# Lab notebook: a nanobody against a bacterial response regulator domain

The target is a response regulatory domain-containing protein from Bacteroidota; domains of this family typically receive a phosphoryl group on an aspartate during bacterial signalling. The binder is a nanobody of 117 residues. Both chains are numbered sequentially from the first residue shown.

Target sequence: MIPIAMCIDDDPIVLMLNDLILKEQFFCDQLIKLDKAEFALDYFRQQTTLPSSDWSLPNIIFLDINMPVMDGWEFLEIFTKEFTQFHDKIKVVILSSSVNPADLELAKNHPLVINFIPKPIGETELENLKKHESIAAFF

Starting binder sequence: QVQLAESGGGLVQPGGSLRLSCSASGGDLKIRMMGWYRQAPGKQRELVASIGWWASGITNYADSVKGRFTISRDNVEKRVYLEMNNLKPEDTAVYYCNAIIDRTYYWGQGTQVTVSS

The two are predicted to dock like this:
Amino acid sequence: MIPIAMCIDDDPIVLMLNDLILKEQFFCDQLIKLDKAEFALDYFRQQTTLPSSDWSLPNIIFLDINMPVMDGWEFLEIFTKEFTQFHDKIKVVILSSSVNPADLELAKNHPLVINFIPKPIGETELENLKKHESIAAFF
Amino acid sequence: QVQLAESGGGLVQPGGSLRLSCSASGGDLKIRMMGWYRQAPGKQRELVASIGWWASGITNYADSVKGRFTISRDNVEKRVYLEMNNLKPEDTAVYYCNAIIDRTYYWGQGTQVTVSS
Repeated sequence: MIPIAMCIDDDPIVLMLNDLILKEQFFCDQLIKLDKAEFALDYFRQQTTLPSSDWSLPNIIFLDINMPVMDGWEFLEIFTKEFTQFHDKIKVVILSSSVNPADLELAKNHPLVINFIPKPIGETELENLKKHESIAAFF
Repeated sequence: QVQLAESGGGLVQPGGSLRLSCSASGGDLKIRMMGWYRQAPGKQRELVASIGWWASGITNYADSVKGRFTISRDNVEKRVYLEMNNLKPEDTAVYYCNAIIDRTYYWGQGTQVTVSS
């Protein structure tokens, strides 16, 4: 299991369902659940005040695109620019109920994004994620 | 209002070179990606090359142009370029600038590239 995952989604039902499937499939020990992108930025800003040996970083962020105030692409733009020291440690999986072709193309071409998964997350998608080189050693 | 303006097309002999340029204008643009598509007569529009607008933007190329074409960008001028080398008659097409700005596709008017002896 990866030690830490993060899920960012403004829908509390989606956060609950993701927690259930991730635990059922033995994906992560801890899931950080946040209902606003701004809270995720605050989490990472707090980590930057610590020595790197004390960082508590998710290996994977499951990121919803469609959120009020700050959407997932806005979060990624700020995250990518502000937290370059975390880029080799953290990968992003985009979660979407959207069929917008522009979102799929953007996901393929973002340096931190390793997958685009339609909601809800299923067992098959998680088994494929476990094989990704950045986290495969944990499984 | 977003506008994409292409330039640099023309007539060239086989083995020749051209450089296409495209600029985006229209207020405060959240450019996410720019690229080039082409359409030959009677064929579907196809991707030629694309480049992401993030700091380490990923480039993509169609197999038919790898090693001959190079895409590049100027984020300050909001421009994308396509350097086309060793041009072949099968590269003859209308070349369209494309952008994803925020979460919406935009297209230029197209510029003709003709490769013939």

No one has measured binding for anything described here: structures and effects alike are computed predictions.

## The site

The binder sits on target helices that contribute Trp73, Glu74, Glu77, Lys81, Ala102, Glu105, Leu106 and Asn109, with nearby loops adding Asn66, Asp71, Asn100, His110 and Pro111. The surface is mixed: acidic groups surround a greasy patch.

In the starting model, CDR1 of the binder places Lys30 against target Glu74 and Arg32 against target Glu77, both as salt bridges. In CDR2, Trp54 touches target Trp73 and His110, and Ile58 touches Asn109 and Pro111. In CDR3, Ile100 lies on target Ala102, Glu105 and Leu106, while Arg103 bonds to several loop residues. This design is the first reference. Each step mutates the current reference.

## Step 1: Arg103 to Asp

Bearing the Arg103 to Asp substitution, the binder is predicted to bind the target far less strongly. The reference stays. In the reference, Arg103 in CDR3 forms a salt bridge with target Asp103, hydrogen bonds to target Asn66 and Asn100, and contact with Trp73. The variant has no reliable modelled placement, so its new contacts cannot be read. A likely reason is charge: aspartate puts a negative group where the target is already acidic.

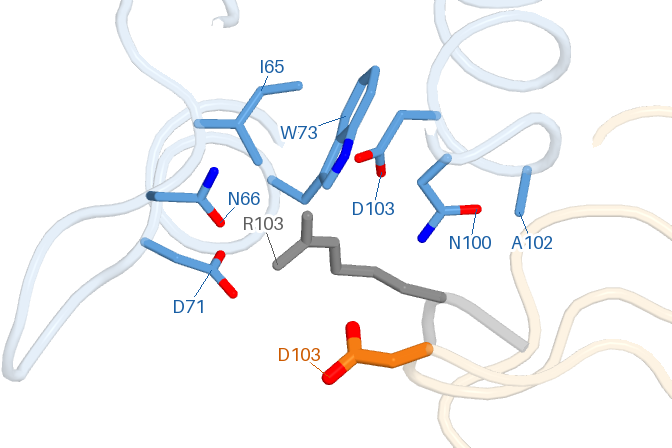
Close-up of Arg103 to Asp, laid onto the earlier design's pose, with target Asn66, Asp71, Trp73, Asn100 and Asp103 among the residues drawn; old side chain gray, new one orange, target residues blue. These views use one predicted model apiece and draw its polar contacts as dashes; some don't hold up in repeat predictions, and the text doesn't count them.

## Step 2: Met33 to Gly and Ile100 to Val

Met33 to Gly with Ile100 to Val is expected to weaken binding severely. The reference is unchanged. Met33 in CDR1 touches target Glu105 and Asn109, and Ile100 in CDR3 covers Ala102, Glu105 and Leu106. Again the model gives no trustworthy pose. Both mutations remove hydrophobic bulk, glycine much more than valine, which may explain the loss; the pair does not show which matters.

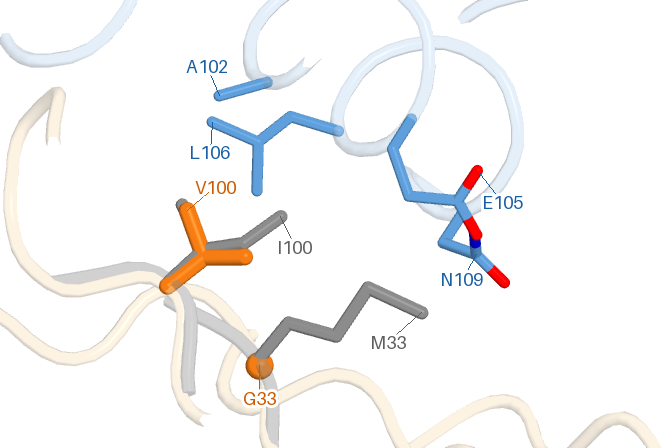
Close-up of Met33 to Gly and Ile100 to Val, laid onto the earlier design's pose, with target Ala102, Glu105, Leu106 and Asn109.

## Step 3: Arg32 to Ser and Ile100 to Asn

For the Arg32 to Ser, Ile100 to Asn variant, the predicted strength of binding shrinks greatly. The reference holds. Arg32 in CDR1 pairs with target Glu77 and rests on Leu106; Ile100 sits on the greasy patch beside it. No dependable pose emerges for the variant. Probably the pair costs both a positive charge facing acid and a hydrophobic side chain facing Leu106, but the shares cannot be separated.

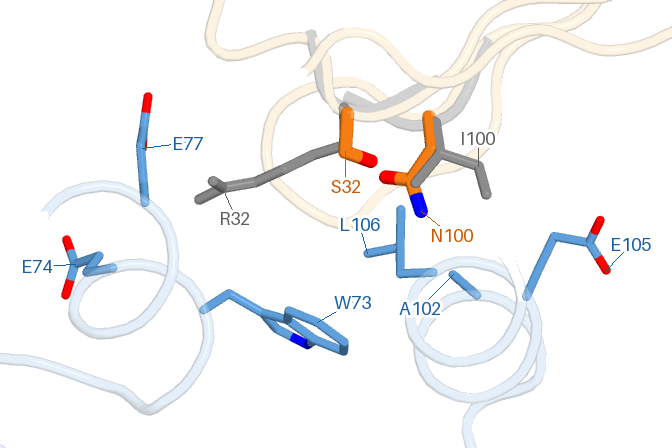
Close-up of Arg32 to Ser and Ile100 to Asn, laid onto the earlier design's pose, with target Glu74, Glu77, Ala102, Glu105 and Leu106.

## Step 4: Gly52 to Phe

Gly52 to Phe seems to enhance the predicted affinity greatly, and the variant becomes the new reference. Gly52 in CDR2 has no steady contact with the target. Phe52 lies against target Glu105, Leu106 and Asn109. Nearby, the binder's Trp54 also reaches Glu77, and its Tyr105 gains a hydrogen bond to Glu105, while Met33 lets go of Asn109. The gain plausibly comes from a large aromatic ring filling space that glycine leaves empty.

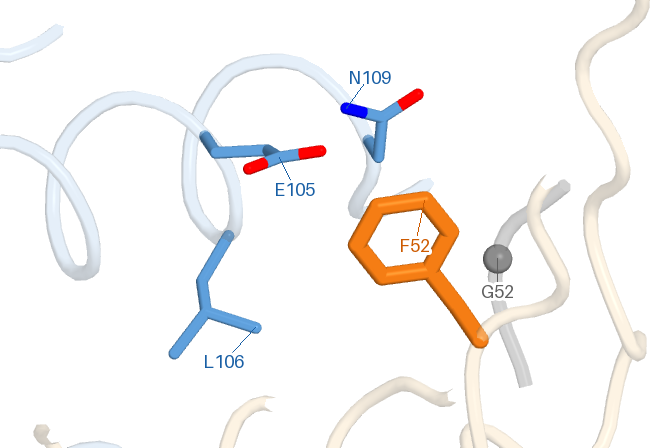
Close-up of Gly52 to Phe, with target Glu105, Leu106 and Asn109.

## Step 5: Trp54 to Gly and Ala55 to Pro

If we introduce Trp54 to Gly and Ala55 to Pro, what we will see, by prediction, is tighter binding. This variant is the next reference. Both residues are in CDR2. Trp54 has broad contact with target Trp73, Glu77, Leu106 and His110, plus a hydrogen bond to the backbone of Asn109; Gly54 keeps only a faint touch on Glu77. Ala55 merely grazes Lys81, whereas Pro55 rests on Glu77 and Lys81.

The whole pose shifts. The binder's Lys30 now also pairs with target Asp71, and Met33 reaches Leu106 and Asn109. These new contacts may repay the lost tryptophan, though the pair leaves the credit undivided.

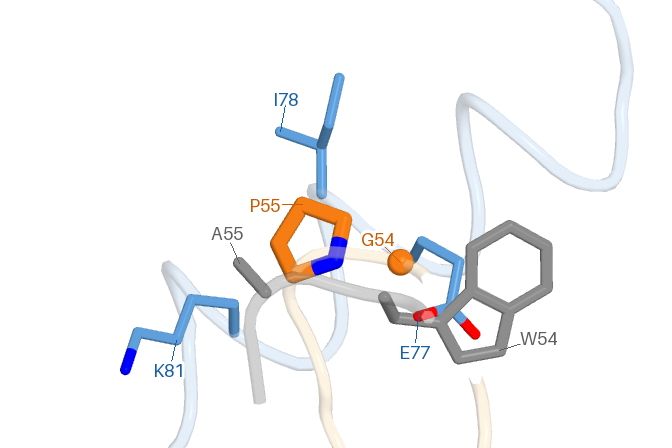
Close-up of Trp54 to Gly and Ala55 to Pro, the old binder laid onto the new pose, with target Glu77, Ile78 and Lys81.

## Step 6: Pro55 to Ala and Ile58 to Thr

Bearing the Pro55 to Ala and Ile58 to Thr substitutions, the binder is predicted to bind the target far less strongly. The reference remains. In CDR2, Ala55 keeps Lys81 but loses Glu77. Ile58 covers target Thr80, His110 and Pro111; Thr58 keeps only Pro111. The binder's Asn60 also loses its contacts with Asn109. Threonine is smaller and more polar than isoleucine, which may suit this patch poorly, but either mutation could carry the loss.

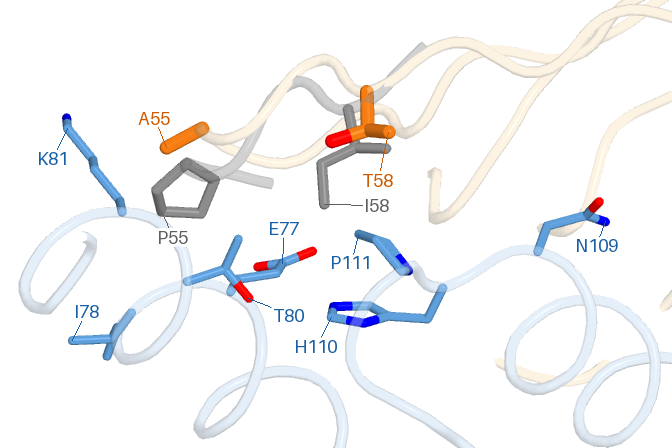
Close-up of Pro55 to Ala and Ile58 to Thr, with target Glu77, Lys81, Asn109, His110 and Pro111 among the residues drawn.

## Step 7: Ile100 to Val

Ile100 to Val is expected to leave binding about as it is, and the reference is kept. Val100 in CDR3 holds the same three target residues as isoleucine: Ala102, Glu105 and Leu106. Valine is slightly smaller but still hydrophobic, which probably explains the tolerance. Small changes elsewhere, such as a new hydrogen bond from the binder's Ser50 to Asn109, bring no clear predicted gain.

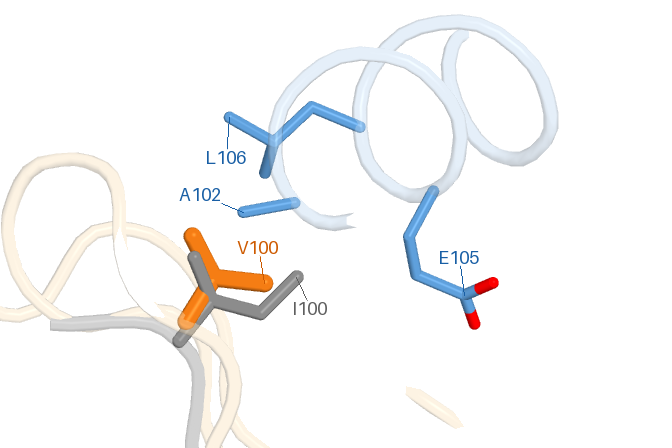
Close-up of Ile100 to Val, with target Ala102, Glu105 and Leu106.

## Step 8: Tyr105 to Leu

For the Tyr105 to Leu variant, the predicted strength of binding persists, roughly unchanged. The reference stays in place. Tyr105 in CDR3 touches target Pro101, Ala102 and Glu105 and hydrogen bonds to Glu105. Leu105 keeps only the contact with Glu105. New hydrogen bonds from the binder's Ser50 to Asn109 and Arg103 to Asn66 may offset what the tyrosine gave.

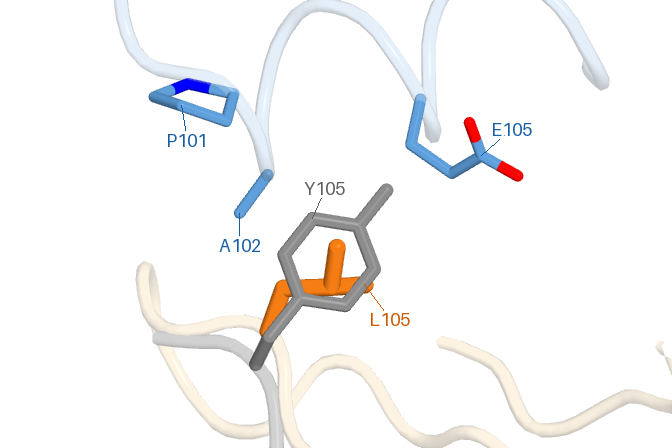
Close-up of Tyr105 to Leu, with target Pro101, Ala102 and Glu105.

## Step 9: Ser56 to Ala and Ile58 to Leu

Ser56 to Ala with Ile58 to Leu seems to diminish the predicted affinity severely. The reference does not move. Ser56 in CDR2 hydrogen bonds to target Glu77 through both backbone and side chain; Ala56 shows neither bond, though it touches Thr80 and Lys81. Leu58 keeps all of isoleucine's contacts. The lost polar link to Glu77 is the visible suspect, but the mutations come together, so the leucine is not cleared.

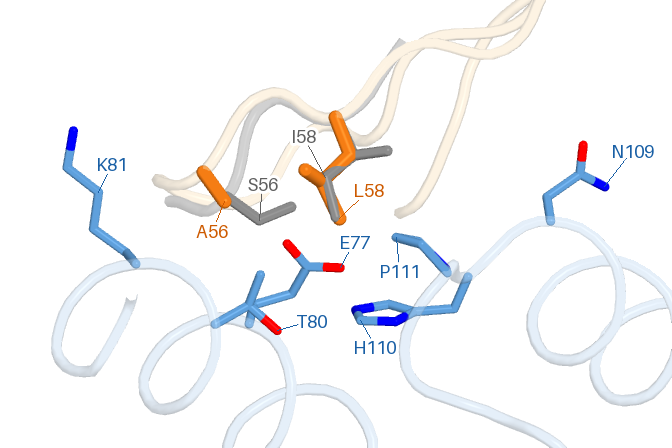
Close-up of Ser56 to Ala and Ile58 to Leu, with target Glu77, Thr80, Lys81, His110 and Pro111 among the residues drawn.

## Step 10: Lys30 to Ser

If we introduce Lys30 to Ser, what we will see, by prediction, is far looser binding. The reference survives. Lys30 in CDR1 forms salt bridges with target Asp71 and Glu74; Ser30 has no steady contact at all. This single mutation points to the positive charge as the likely contributor, since serine is neutral and shorter. A new hydrogen bond between the binder's Ser50 and Asn109 does not make up for it.

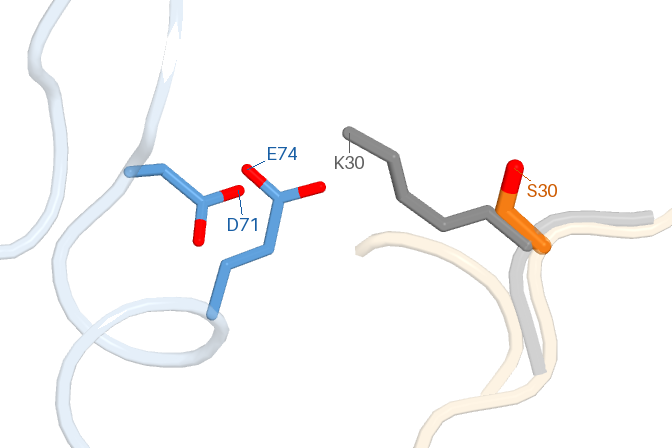
Close-up of Lys30 to Ser, with target Asp71 and Glu74.

## Step 11: Arg32 to Phe and Arg103 to Thr

Bearing the Arg32 to Phe and Arg103 to Thr substitutions, the binder is predicted to bind the target far less strongly. The reference carries on. Arg32 in CDR1 pairs with target Asp71 and lies on Trp73 and Leu106; Arg103 in CDR3 pairs with Asp103 and holds Asn100. The variant's pose is too uncertain to read. Losing two positive charges beside acidic residues is a reasonable explanation, with no way to apportion it.

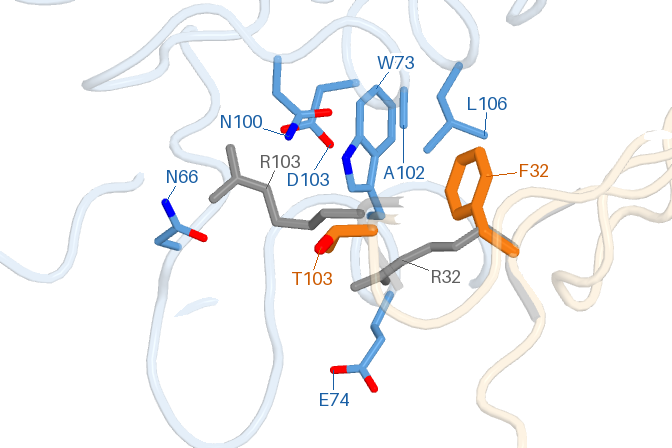
Close-up of Arg32 to Phe and Arg103 to Thr, laid onto the earlier design's pose, with target Trp73, Glu74, Asn100, Asp103 and Leu106 among the residues drawn.

## Step 12: Thr104 to Ser

Thr104 to Ser is expected to leave binding about as it is. The reference is retained. Thr104 in CDR3 only brushes target Ala102, and Ser104 does the same. The side chains are alike in polarity and close in size, and so slight a contact probably has little to lose.

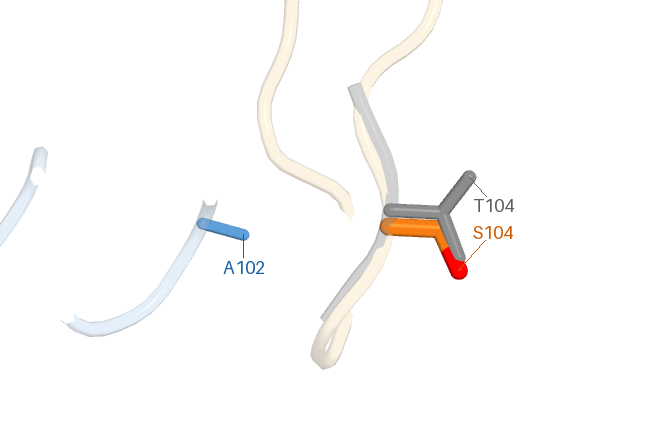
Close-up of Thr104 to Ser, with target Ala102.

## Step 13: Ser56 to Arg and Ile58 to Val

For the Ser56 to Arg, Ile58 to Val variant, the predicted strength of binding shrinks greatly. The reference stands. Ser56 bonds to target Glu77 and touches Thr80; Ile58 covers Thr80, His110 and Pro111. No reliable placement is found for the variant. Arginine brings bulk and a positive charge near target Lys81, a possible cause, but the role of valine remains open.

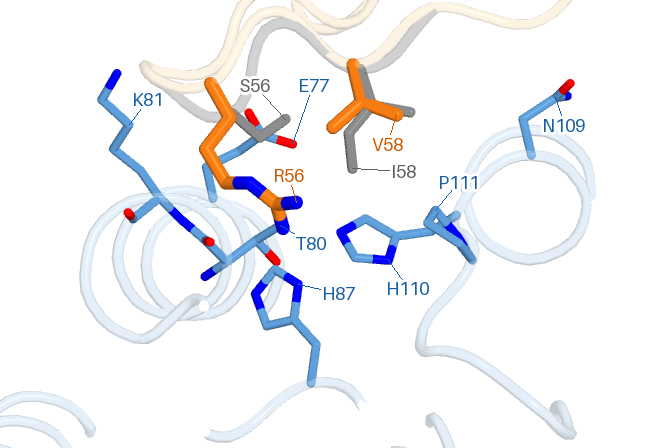
Close-up of Ser56 to Arg and Ile58 to Val, laid onto the earlier design's pose, with target Glu77, Thr80, Lys81, His110 and Pro111 among the residues drawn.

## Step 14: Ile100 to Val and Tyr105 to Leu

Ile100 to Val with Tyr105 to Leu seems to enhance the predicted affinity, and the variant becomes the reference. Val100 keeps target Ala102, Glu105 and Leu106; Leu105 keeps Ala102 and Glu105 but gives up Pro101 and the hydrogen bond. Meanwhile the binder's framework Tyr37 gains contact with Glu105 and a hydrogen bond to Lys108, and Met33 reaches Glu105.

Each mutation alone is roughly neutral in steps 7 and 8, so the gain belongs to the pair. Tyr37's new contacts may contribute, but they do not fully explain it.

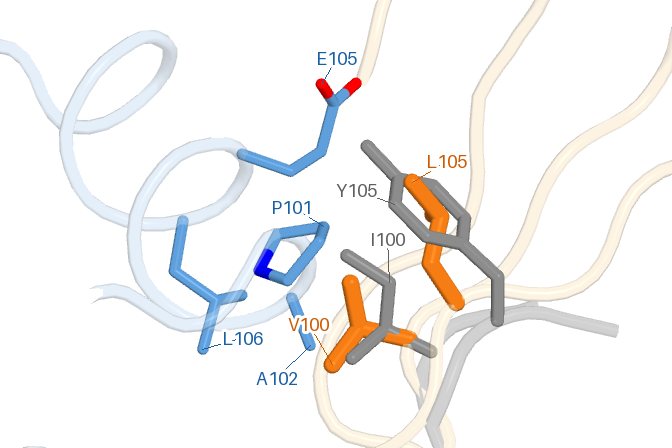
Close-up of Ile100 to Val and Tyr105 to Leu, with target Pro101, Ala102, Glu105 and Leu106.

## Step 15: Phe52 to Trp and Ser56 to Asn

If we introduce Phe52 to Trp and Ser56 to Asn, what we will see, by prediction, is far looser binding. The reference is not replaced. Trp52 gains target Trp73 and a hydrogen bond to the backbone of Asn109, but loses Glu77. Asn56 keeps only Lys81, losing both hydrogen bonds to Glu77 and the contact with Thr80. The weakened hold on Glu77 may outweigh the tryptophan's gains, though the two mutations are not separated.

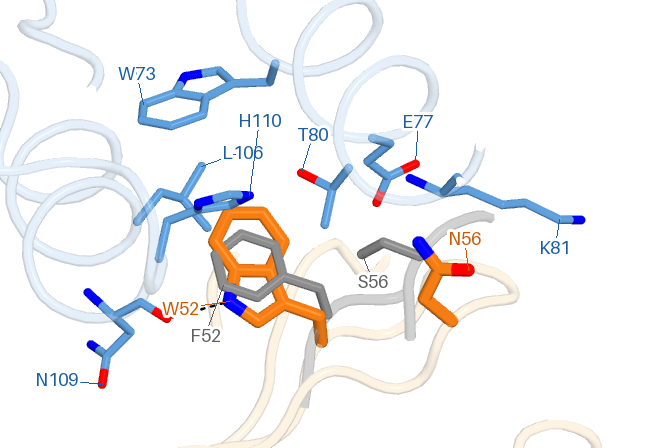
Close-up of Phe52 to Trp and Ser56 to Asn, with target Trp73, Glu77, Lys81, Leu106, Asn109 and His110 among the residues drawn.

## The best design

The best design is the reference from step 14. It carries Gly52 to Phe, Trp54 to Gly, Ala55 to Pro, Ile100 to Val and Tyr105 to Leu, and is predicted to bind far more strongly than the start.

Best binder sequence: QVQLAESGGGLVQPGGSLRLSCSASGGDLKIRMMGWYRQAPGKQRELVASIFWGPSGITNYADSVKGRFTISRDNVEKRVYLEMNNLKPEDTAVYYCNAVIDRTLYWGQGTQVTVSS

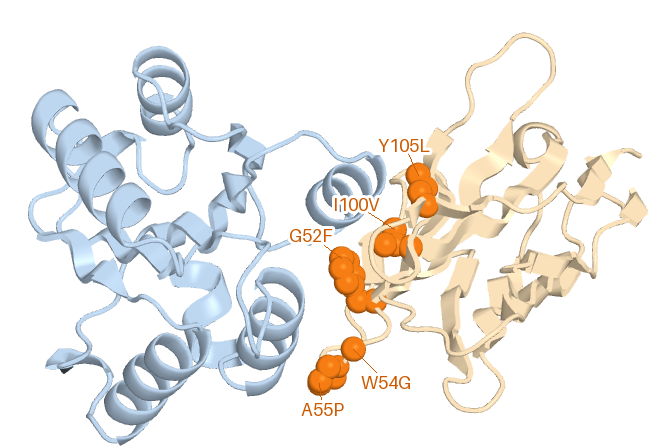
The whole final complex, target pale blue and binder pale orange, with the side chains that differ from the start shown as orange spheres.

## What this target wants from a binder

The predictions favor positive charge facing the target's acidic residues. Lys30 has the clearest support, because its loss is tested alone. At Arg103, aspartate alone is predicted to be very damaging. Arg32 also looks important, but its replacements always come with another mutation.

Over target Leu106 and Asn109, the predictions favor a large aromatic side chain at position 52: phenylalanine clearly improves on glycine, while tryptophan is tested only alongside a change at Ser56. Position 100 suits a modest hydrophobic residue, valine or isoleucine; asparagine there appears only in a failing pair. Position 105 accepts tyrosine or leucine, with leucine favored beside Val100.

In CDR2, keeping Ser56 and Ile58 is the cautious choice. Every variant at either position is predicted to be far weaker, though always in company with another mutation. Gly54 and Pro55 are favored as a pair, not individually. Met33 is best left alone, since its only test, to glycine, is also paired.

What to avoid is negative charge at position 103, loss of the positive charge at position 30, and disturbance of the Ser56 link to target Glu77. A new contact is no guarantee of gain: what it displaces counts too.